# Nanobody mutations against a DUF488 domain-containing protein

The nanobody covered a largely helical surface of its target, a DUF488 domain-containing protein from Bacillota. There, several leucines and a phenylalanine formed a nonpolar patch, bordered by charged side chains and an asparagine-rich loop.

Target sequence: MKGKLYLSYFAKLKQGKGKKISMAQFNPKWLKEGDIDLHLKELAPSRDLLLDYKYRKLSWDKYTERYLKQLNNFNRYKNGQLQTRSDLDRLLEYLDNGEDVTLYCFERNGEQCHRYILGDIIKRFGYEVGEI

Starting nanobody: QVQLQQSGGGLVQAGGSLRLSCAASGRNARFFQAGWFRQAPGKEREFVGGINAITLDKTYADSVRGRFTISRDDAKATVYLQMNSLKPEDTAVYYCATRSWSGSSNGERYYDIWGQGTQVTVSS

Modelled complex:
Amino acid sequence: MKGKLYLSYFAKLKQGKGKKISMAQFNPKWLKEGDIDLHLKELAPSRDLLLDYKYRKLSWDKYTERYLKQLNNFNRYKNGQLQTRSDLDRLLEYLDNGEDVTLYCFERNGEQCHRYILGDIIKRFGYEVGEI
Amino acid sequence: QVQLQQSGGGLVQAGGSLRLSCAASGRNARFFQAGWFRQAPGKEREFVGGINAITLDKTYADSVRGRFTISRDDAKATVYLQMNSLKPEDTAVYYCATRSWSGSSNGERYYDIWGQGTQVTVSS
Repeated sequence: MKGKLYLSYFAKLKQGKGKKISMAQFNPKWLKEGDIDLHLKELAPSRDLLLDYKYRKLSWDKYTERYLKQLNNFNRYKNGQLQTRSDLDRLLEYLDNGEDVTLYCFERNGEQCHRYILGDIIKRFGYEVGEI
Repeated sequence: QVQLQQSGGGLVQAGGSLRLSCAASGRNARFFQAGWFRQAPGKEREFVGGINAITLDKTYADSVRGRFTISRDDAKATVYLQMNSLKPEDTAVYYCATRSWSGSSNGERYYDIWGQGTQVTVSS
């Protein structure tokens, strides 16, 4: 059976289930070694995208479009062979292997956050997605 | 392990419509990129259209733009090709294909799983 994805935020770190993965550009400074199993930085918006959103009045719709293109472009192929596996592919493999995963970023539940964009993608691929 | 099962082809008069289906089955069946290709007798296989599962962007060959529409039903792991205003020149074997990894290329060599093919014949 496939693992379940949980969307959450760092203030609820202790309530996370399964493999605990940061999808933030930078982890909180108070995070201790072992609190997070992995930091999948490719799942975070790029620094340029964040700056454009915060300081250049990029709309959420355009933010979403750029974030999706970012996620789509991390895999590399030469002559039909995968050269490196993206963080998105790694996430899906954990779920395919039956591992539950909790993803963390900073925004509280219900606030605009890239975790919900990713969560919608994962739902479209047929995985169960919840919120903690 | 993933297989693509095609359906929906057949014979239709010019000006008519057909809807092709492509269902993924097997362990971890899903589409990162779904594409439709076609091959007429004596011709090379050509790209018809594709849909990216991450961005939801759709791409069509010029010869079918405005007449063909790709859609998806993620719950059924199925991609559709709605073909309207069909012409005799659309007669071909149609193939669905998918890429099981993320990426944006539409090149035929980047599709790693192929359906069995479905004949579409458009009579004048």

Residues were numbered sequentially along each chain, not by an antibody scheme. Of the binder's three recognition loops, CDR1 initially met the target's Leu92, Asp96, Phe125 and Tyr127, CDR2 lay around Leu68, Asn72 and Arg124, and CDR3 reached Asn72, Asn75 and Tyr77. All structures and outcomes came from computation, with nothing measured at the bench. Each round mutated the incumbent, the best design up to that point, and was judged against it.

Round 1. L56P replaced a CDR2 leucine that rested against the target's Arg124. The variant showed no predicted gain or loss, and the incumbent stayed. Proline made no steady contact with the target, which suggested that the leucine's packing contributed little.

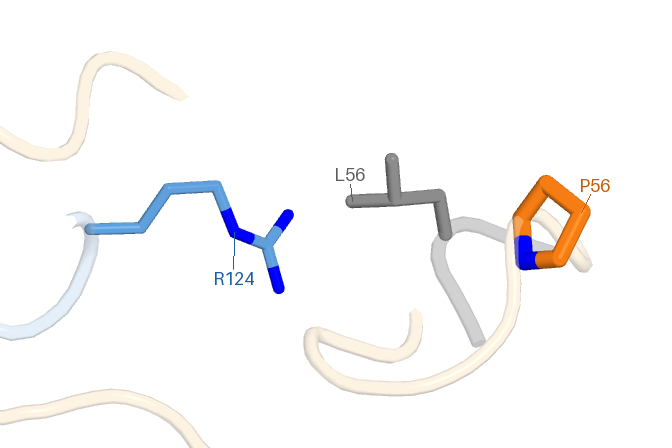
L56P beside target Arg124, with the old side chain gray, the new one orange and target residues blue. Each close-up shows one of several predicted models, with close polar atoms joined by dashes; the text goes by what most predictions agree on, which may be fewer bonds.

Round 2. R27H and R30Y in CDR1 came with Y110F in CDR3. The binder's Arg27 had grazed target Asp96, while its Arg30 formed a salt bridge to that aspartate, lay against Leu92 and Phe125, and hydrogen-bonded to Tyr127. Binder Tyr110 had touched target Tyr77. With these mutations, predicted affinity fell, and the set was dropped. His27 still grazed Asp96, Tyr30 kept the nonpolar packing but offered Asp96 only a hydrogen bond, and Phe110 lost steady contact. The missing charge pair was a plausible cause, though no mutation was tested alone.

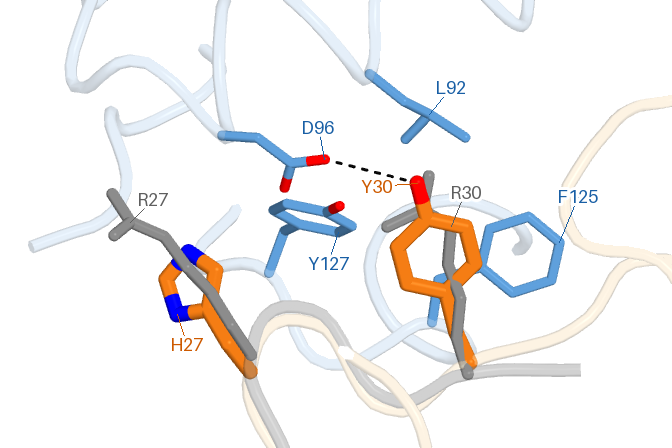
R30Y and R27H with target Leu92, Asp96, Phe125 and Tyr127.

Round 3. D57Q removed the charge from a CDR2 aspartate that only brushed the target's Lys69. It left the modelled hold about as it was and was not adopted. Glutamine found no lasting partner, so any attraction between the aspartate and the lysine had probably been minor.

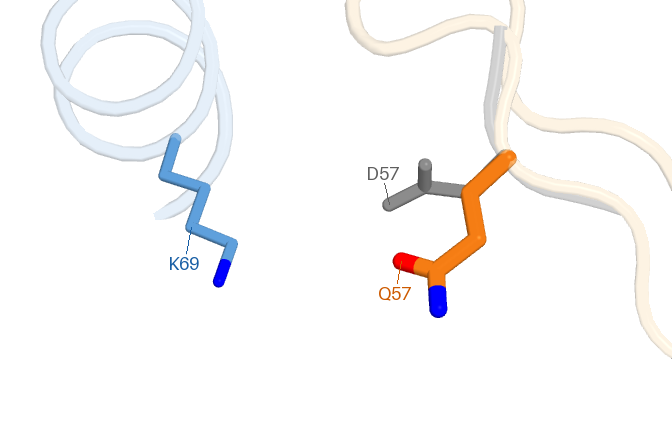
D57Q near target Lys69.

Round 4. I54D changed a CDR2 isoleucine seated among the target's Leu68, Asn72 and Leu88. The variant was predicted to bind far worse and was discarded. It could not be placed reliably on the target, so its contacts were unknown. The likely problem was that aspartate removed nonpolar packing and brought a charge that would be costly to bury between leucines.

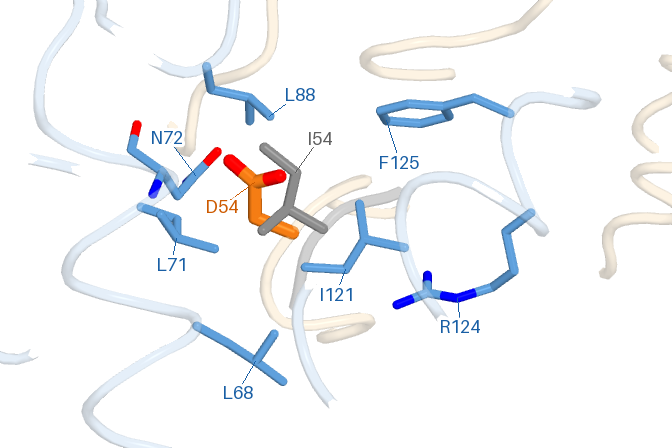
I54D laid onto the earlier design's pose, among target Leu68, Asn72, Leu88, Ile121 and Phe125.

Round 5. N28P altered a CDR1 asparagine that leaned on the target's Asp96. Computed affinity held steady through the change, and the incumbent remained. Proline only skimmed target Asp96 and Tyr127, implying that close packing at this position was dispensable.

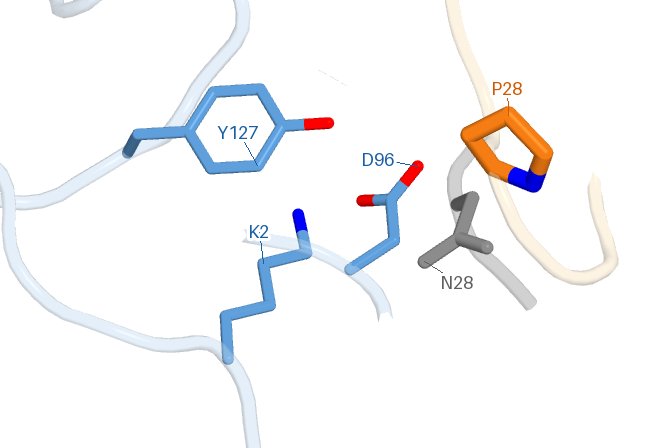
N28P with target Lys2, Asp96 and Tyr127.

Round 6. T55L enlarged a CDR2 threonine lying against the target's Leu68, Lys69 and Asn72. The mutation left the predicted grip essentially unchanged and was not retained. Leucine touched the same three residues, while binder Asn28 lost its contact with target Asp96 and binder Gly103 its backbone hydrogen bond to Asn72. Those losses may have offset any benefit from extra nonpolar surface.

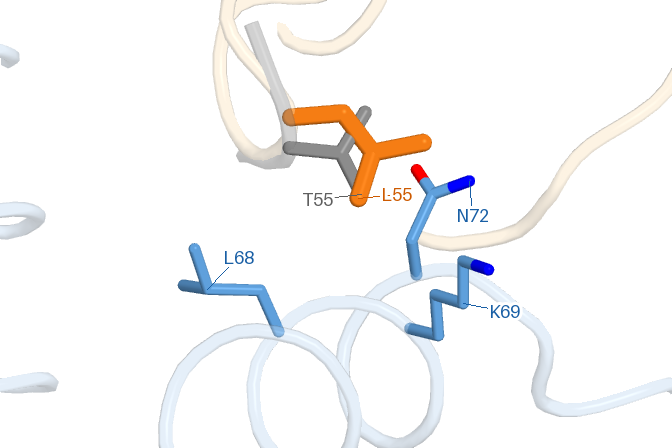
T55L against target Leu68, Lys69 and Asn72.

Round 7. W101V shrank a CDR3 tryptophan that, despite its size, made only glancing contact with the target's Asn75, Tyr77 and Asp89. The variant was predicted to bind better and became the incumbent. Valine settled against target Asn75, Leu82 and Asp89, and binder Ser104 gained a hydrogen bond to target Asn73. The compact side chain apparently let the loop sit more snugly.

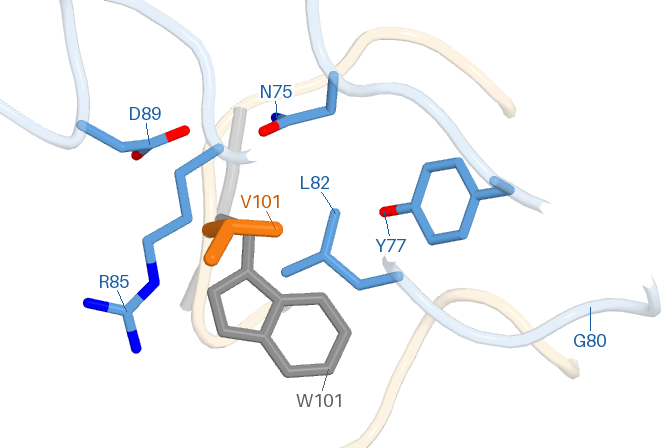
W101V with target Asn75, Tyr77, Leu82 and Asp89.

Round 8. R27G and R30N in CDR1 were combined with S102A in CDR3. In the incumbent, Arg27 hydrogen-bonded to the backbone of target Asp96, and Arg30 held its salt bridge, although close to the like charge of target Lys2. Binder Ser102 hydrogen-bonded to target Asn75, Ser86 and Asp89. Predicted affinity fell sharply, and all three mutations were rejected. Gly27 and Asn30 gave up Asp96, while Ala102 kept only a backbone bond to Asp89. Its CDR3 neighbours also lost contacts with target Asn72, Asn73 and Asn75. Stripping polar interactions from two loops probably explained the fall, but the blame could not be divided.

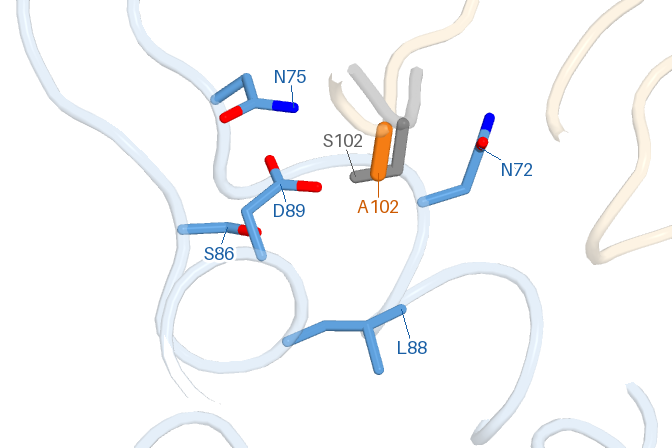
S102A with target Asn72, Asn75, Ser86, Leu88 and Asp89.

Round 9. T55E put an acid in place of the CDR2 threonine, which now rested on the target's Leu68 and Lys69. It left the modelled hold looser, so threonine stayed. Glutamate kept both contacts and added a hydrogen bond to target Asn72, and packing increased elsewhere, so the contacts did not explain the result. Since leucine had been tolerated, the cost may have come from partly burying a charge beside Leu68.

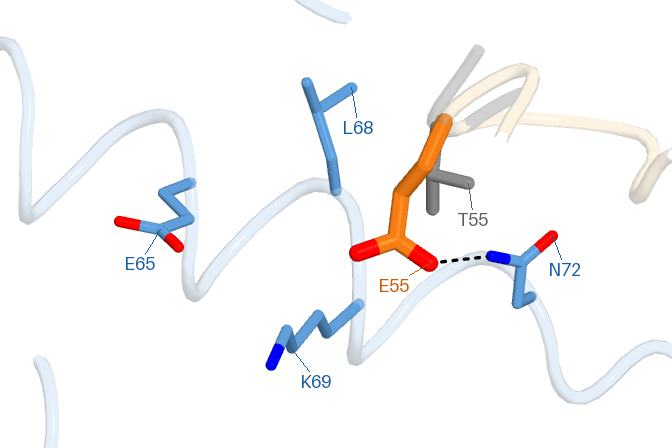
T55E with target Glu65, Leu68, Lys69 and Asn72.

Round 10. S104P replaced the CDR3 serine that hydrogen-bonded to the target's Asn73. The variant was predicted to bind worse and was dropped. Proline had no stable contact, binder Arg99 lost its bond to target Tyr77, and binder Val101 and Ser102 each lost an interaction with target Asn75. Besides removing a hydroxyl, proline restricted the backbone, which probably disturbed the rest of the loop.

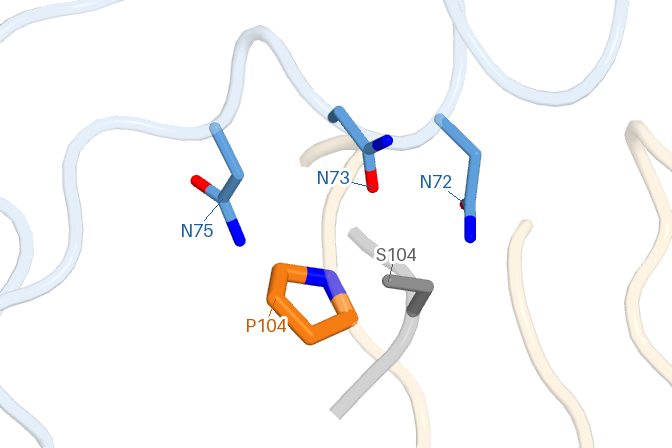
S104P beside target Asn72, Asn73 and Asn75.

Round 11. A53W enlarged a CDR2 alanine that touched the target's Phe125 and made a backbone hydrogen bond to Arg124. With this mutation, computed affinity rose, and it joined W101V in the incumbent. Tryptophan preserved the bond and lay against both Arg124 and Phe125. Binder Ile54 gained contacts with target Ile121 and Phe125, and binder Arg30 with target Leu92. The broad indole ring likely suited the neighbouring arginine and aromatic ring, covering surface that alanine could not reach.

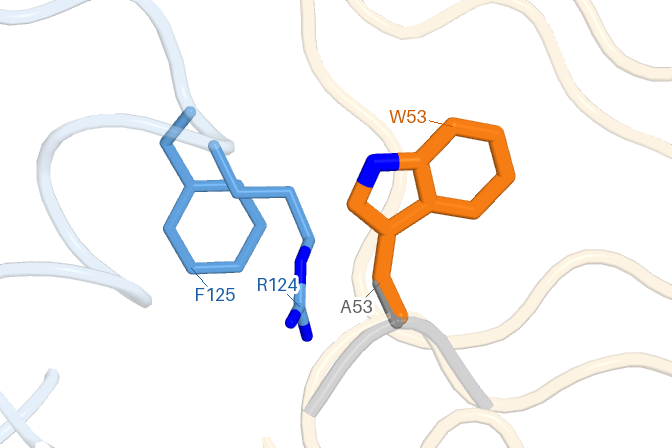
A53W with target Arg124 and Phe125.

Round 12. F32P, I54V and S102T changed one residue in each loop. Binder Phe32 had rested on target Leu92 and Phe125, and binder Ile54 on Leu68, Asn72, Leu88, Ile121 and Phe125. Binder Ser102 had bonded to target Asn75, Ser86 and Asp89. Together the mutations left the predicted hold tighter, and all were carried forward. Pro32 merely brushed Phe125, and Val54 gave up Leu88 and Ile121. Thr102 lost the Ser86 bond but kept the others and added packing against Leu88 and Asp89, while binder Trp53 gained a hydrogen bond to the backbone of target Arg124. Threonine's extra methyl may have covered Leu88 as valine withdrew, but no single mutation could be credited.

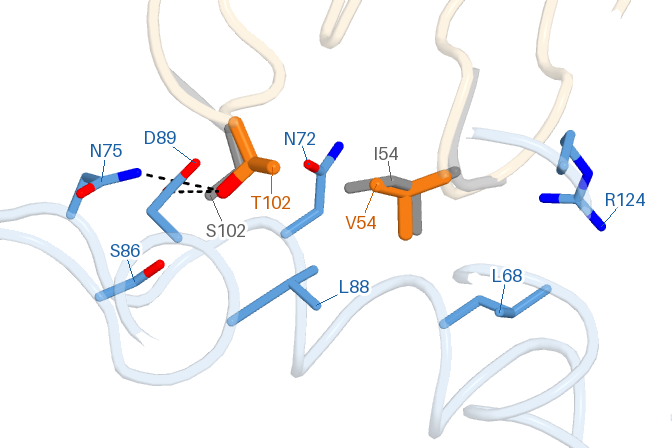
S102T and I54V with target Leu68, Asn72, Asn75, Ser86, Leu88 and Asp89.

Round 13. R99Y exchanged a CDR3 arginine that hydrogen-bonded to the target's Tyr77. The variant was predicted to bind far worse and was rejected. Tyrosine found no steady partner, and the nanobody shifted, bringing its Pro32 and Val54 onto target Phe74. Binder Val101 left target Asn75 and Leu82, and binder Trp53 lost its newly gained bond. The arginine therefore seemed to help position the whole interface.

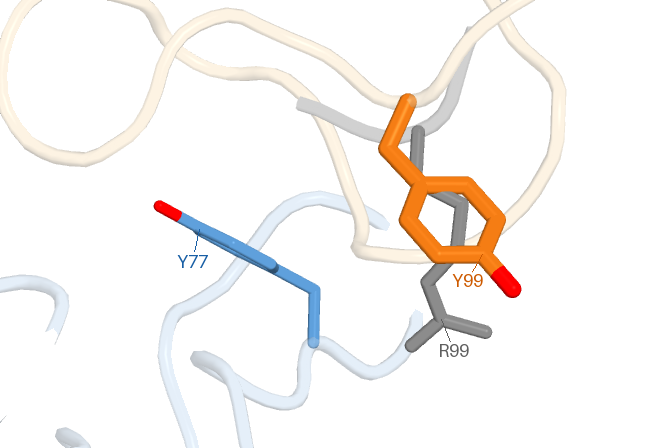
R99Y near target Tyr77.

Round 14. W53G and V54I in CDR2 accompanied V101R in CDR3. On the target, the tryptophan had covered Arg124 and Phe125, the adjacent valine Leu68, Asn72 and Phe125, and the CDR3 valine Asn75, Leu82 and Asp89. Expected affinity fell with these changes, and the incumbent stood. Gly53 retained only its backbone bond, Ile54 regained target Leu88 and Ile121, and Arg101 lost Asn75 but formed a salt bridge with target Glu93. Given round 11, losing the indole was a reasonable suspect, though its effect was not isolated here.

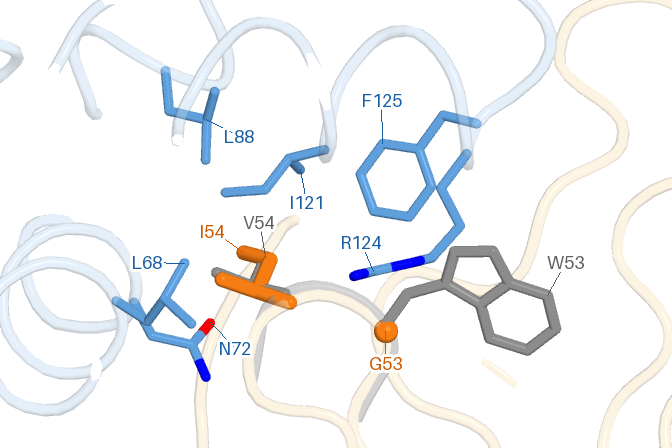
V54I and W53G with target Leu68, Leu88, Ile121, Arg124 and Phe125.

Round 15. V54I was combined with V101Y and T102P, replacing the same two valines and the CDR3 threonine that bonded to the target's Asn75 and Asp89. The set left the modelled hold far looser and was discarded. Ile54 stayed on the nonpolar patch but lost its backbone bond to target Arg124. Tyr101 touched only target Arg76, and Pro102 only target Asn72. Proline, lacking both a hydroxyl and a backbone NH, probably broke the polar network, although the bulky tyrosine could also have displaced the loop.

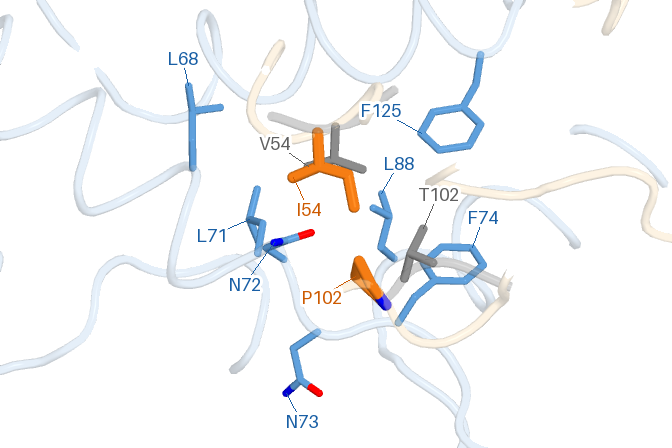
V54I and T102P with target Leu71, Asn72, Leu88 and Phe125.

The best design was the incumbent from round 12, carrying F32P, A53W, I54V, W101V and S102T. It was predicted to bind far better than the starting nanobody, with a confidently modelled interface.

Final nanobody: QVQLQQSGGGLVQAGGSLRLSCAASGRNARFPQAGWFRQAPGKEREFVGGINWVTLDKTYADSVRGRFTISRDDAKATVYLQMNSLKPEDTAVYYCATRSVTGSSNGERYYDIWGQGTQVTVSS

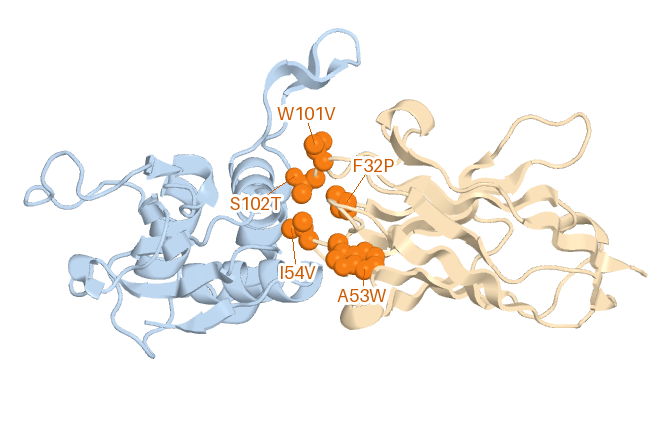
The whole final complex, with the target pale blue, the binder pale orange and side chains that differ from the start as orange spheres.

The predictions favored a binder that covered the nonpolar patch with CDR2 and met its polar border with CDR3. In CDR2, that meant a large aromatic at position 53 against target Arg124 and Phe125, valine or isoleucine at 54, and an uncharged residue at 55. In CDR3, it meant arginine at 99 for target Tyr77, compact valine at 101, threonine or serine at 102 for target Asn75 and Asp89, and serine at 104 for target Asn73. Binder Arg30, paired with target Asp96, also appeared worth keeping, though the evidence at 30 and 102 came only from combined mutations. Binder positions 28, 56 and 57 tolerated the changes tried. The predictions argued against acids at 54 or 55, tyrosine at 99, bulk at 101, and proline in the hydrogen-bonding stretch of CDR3.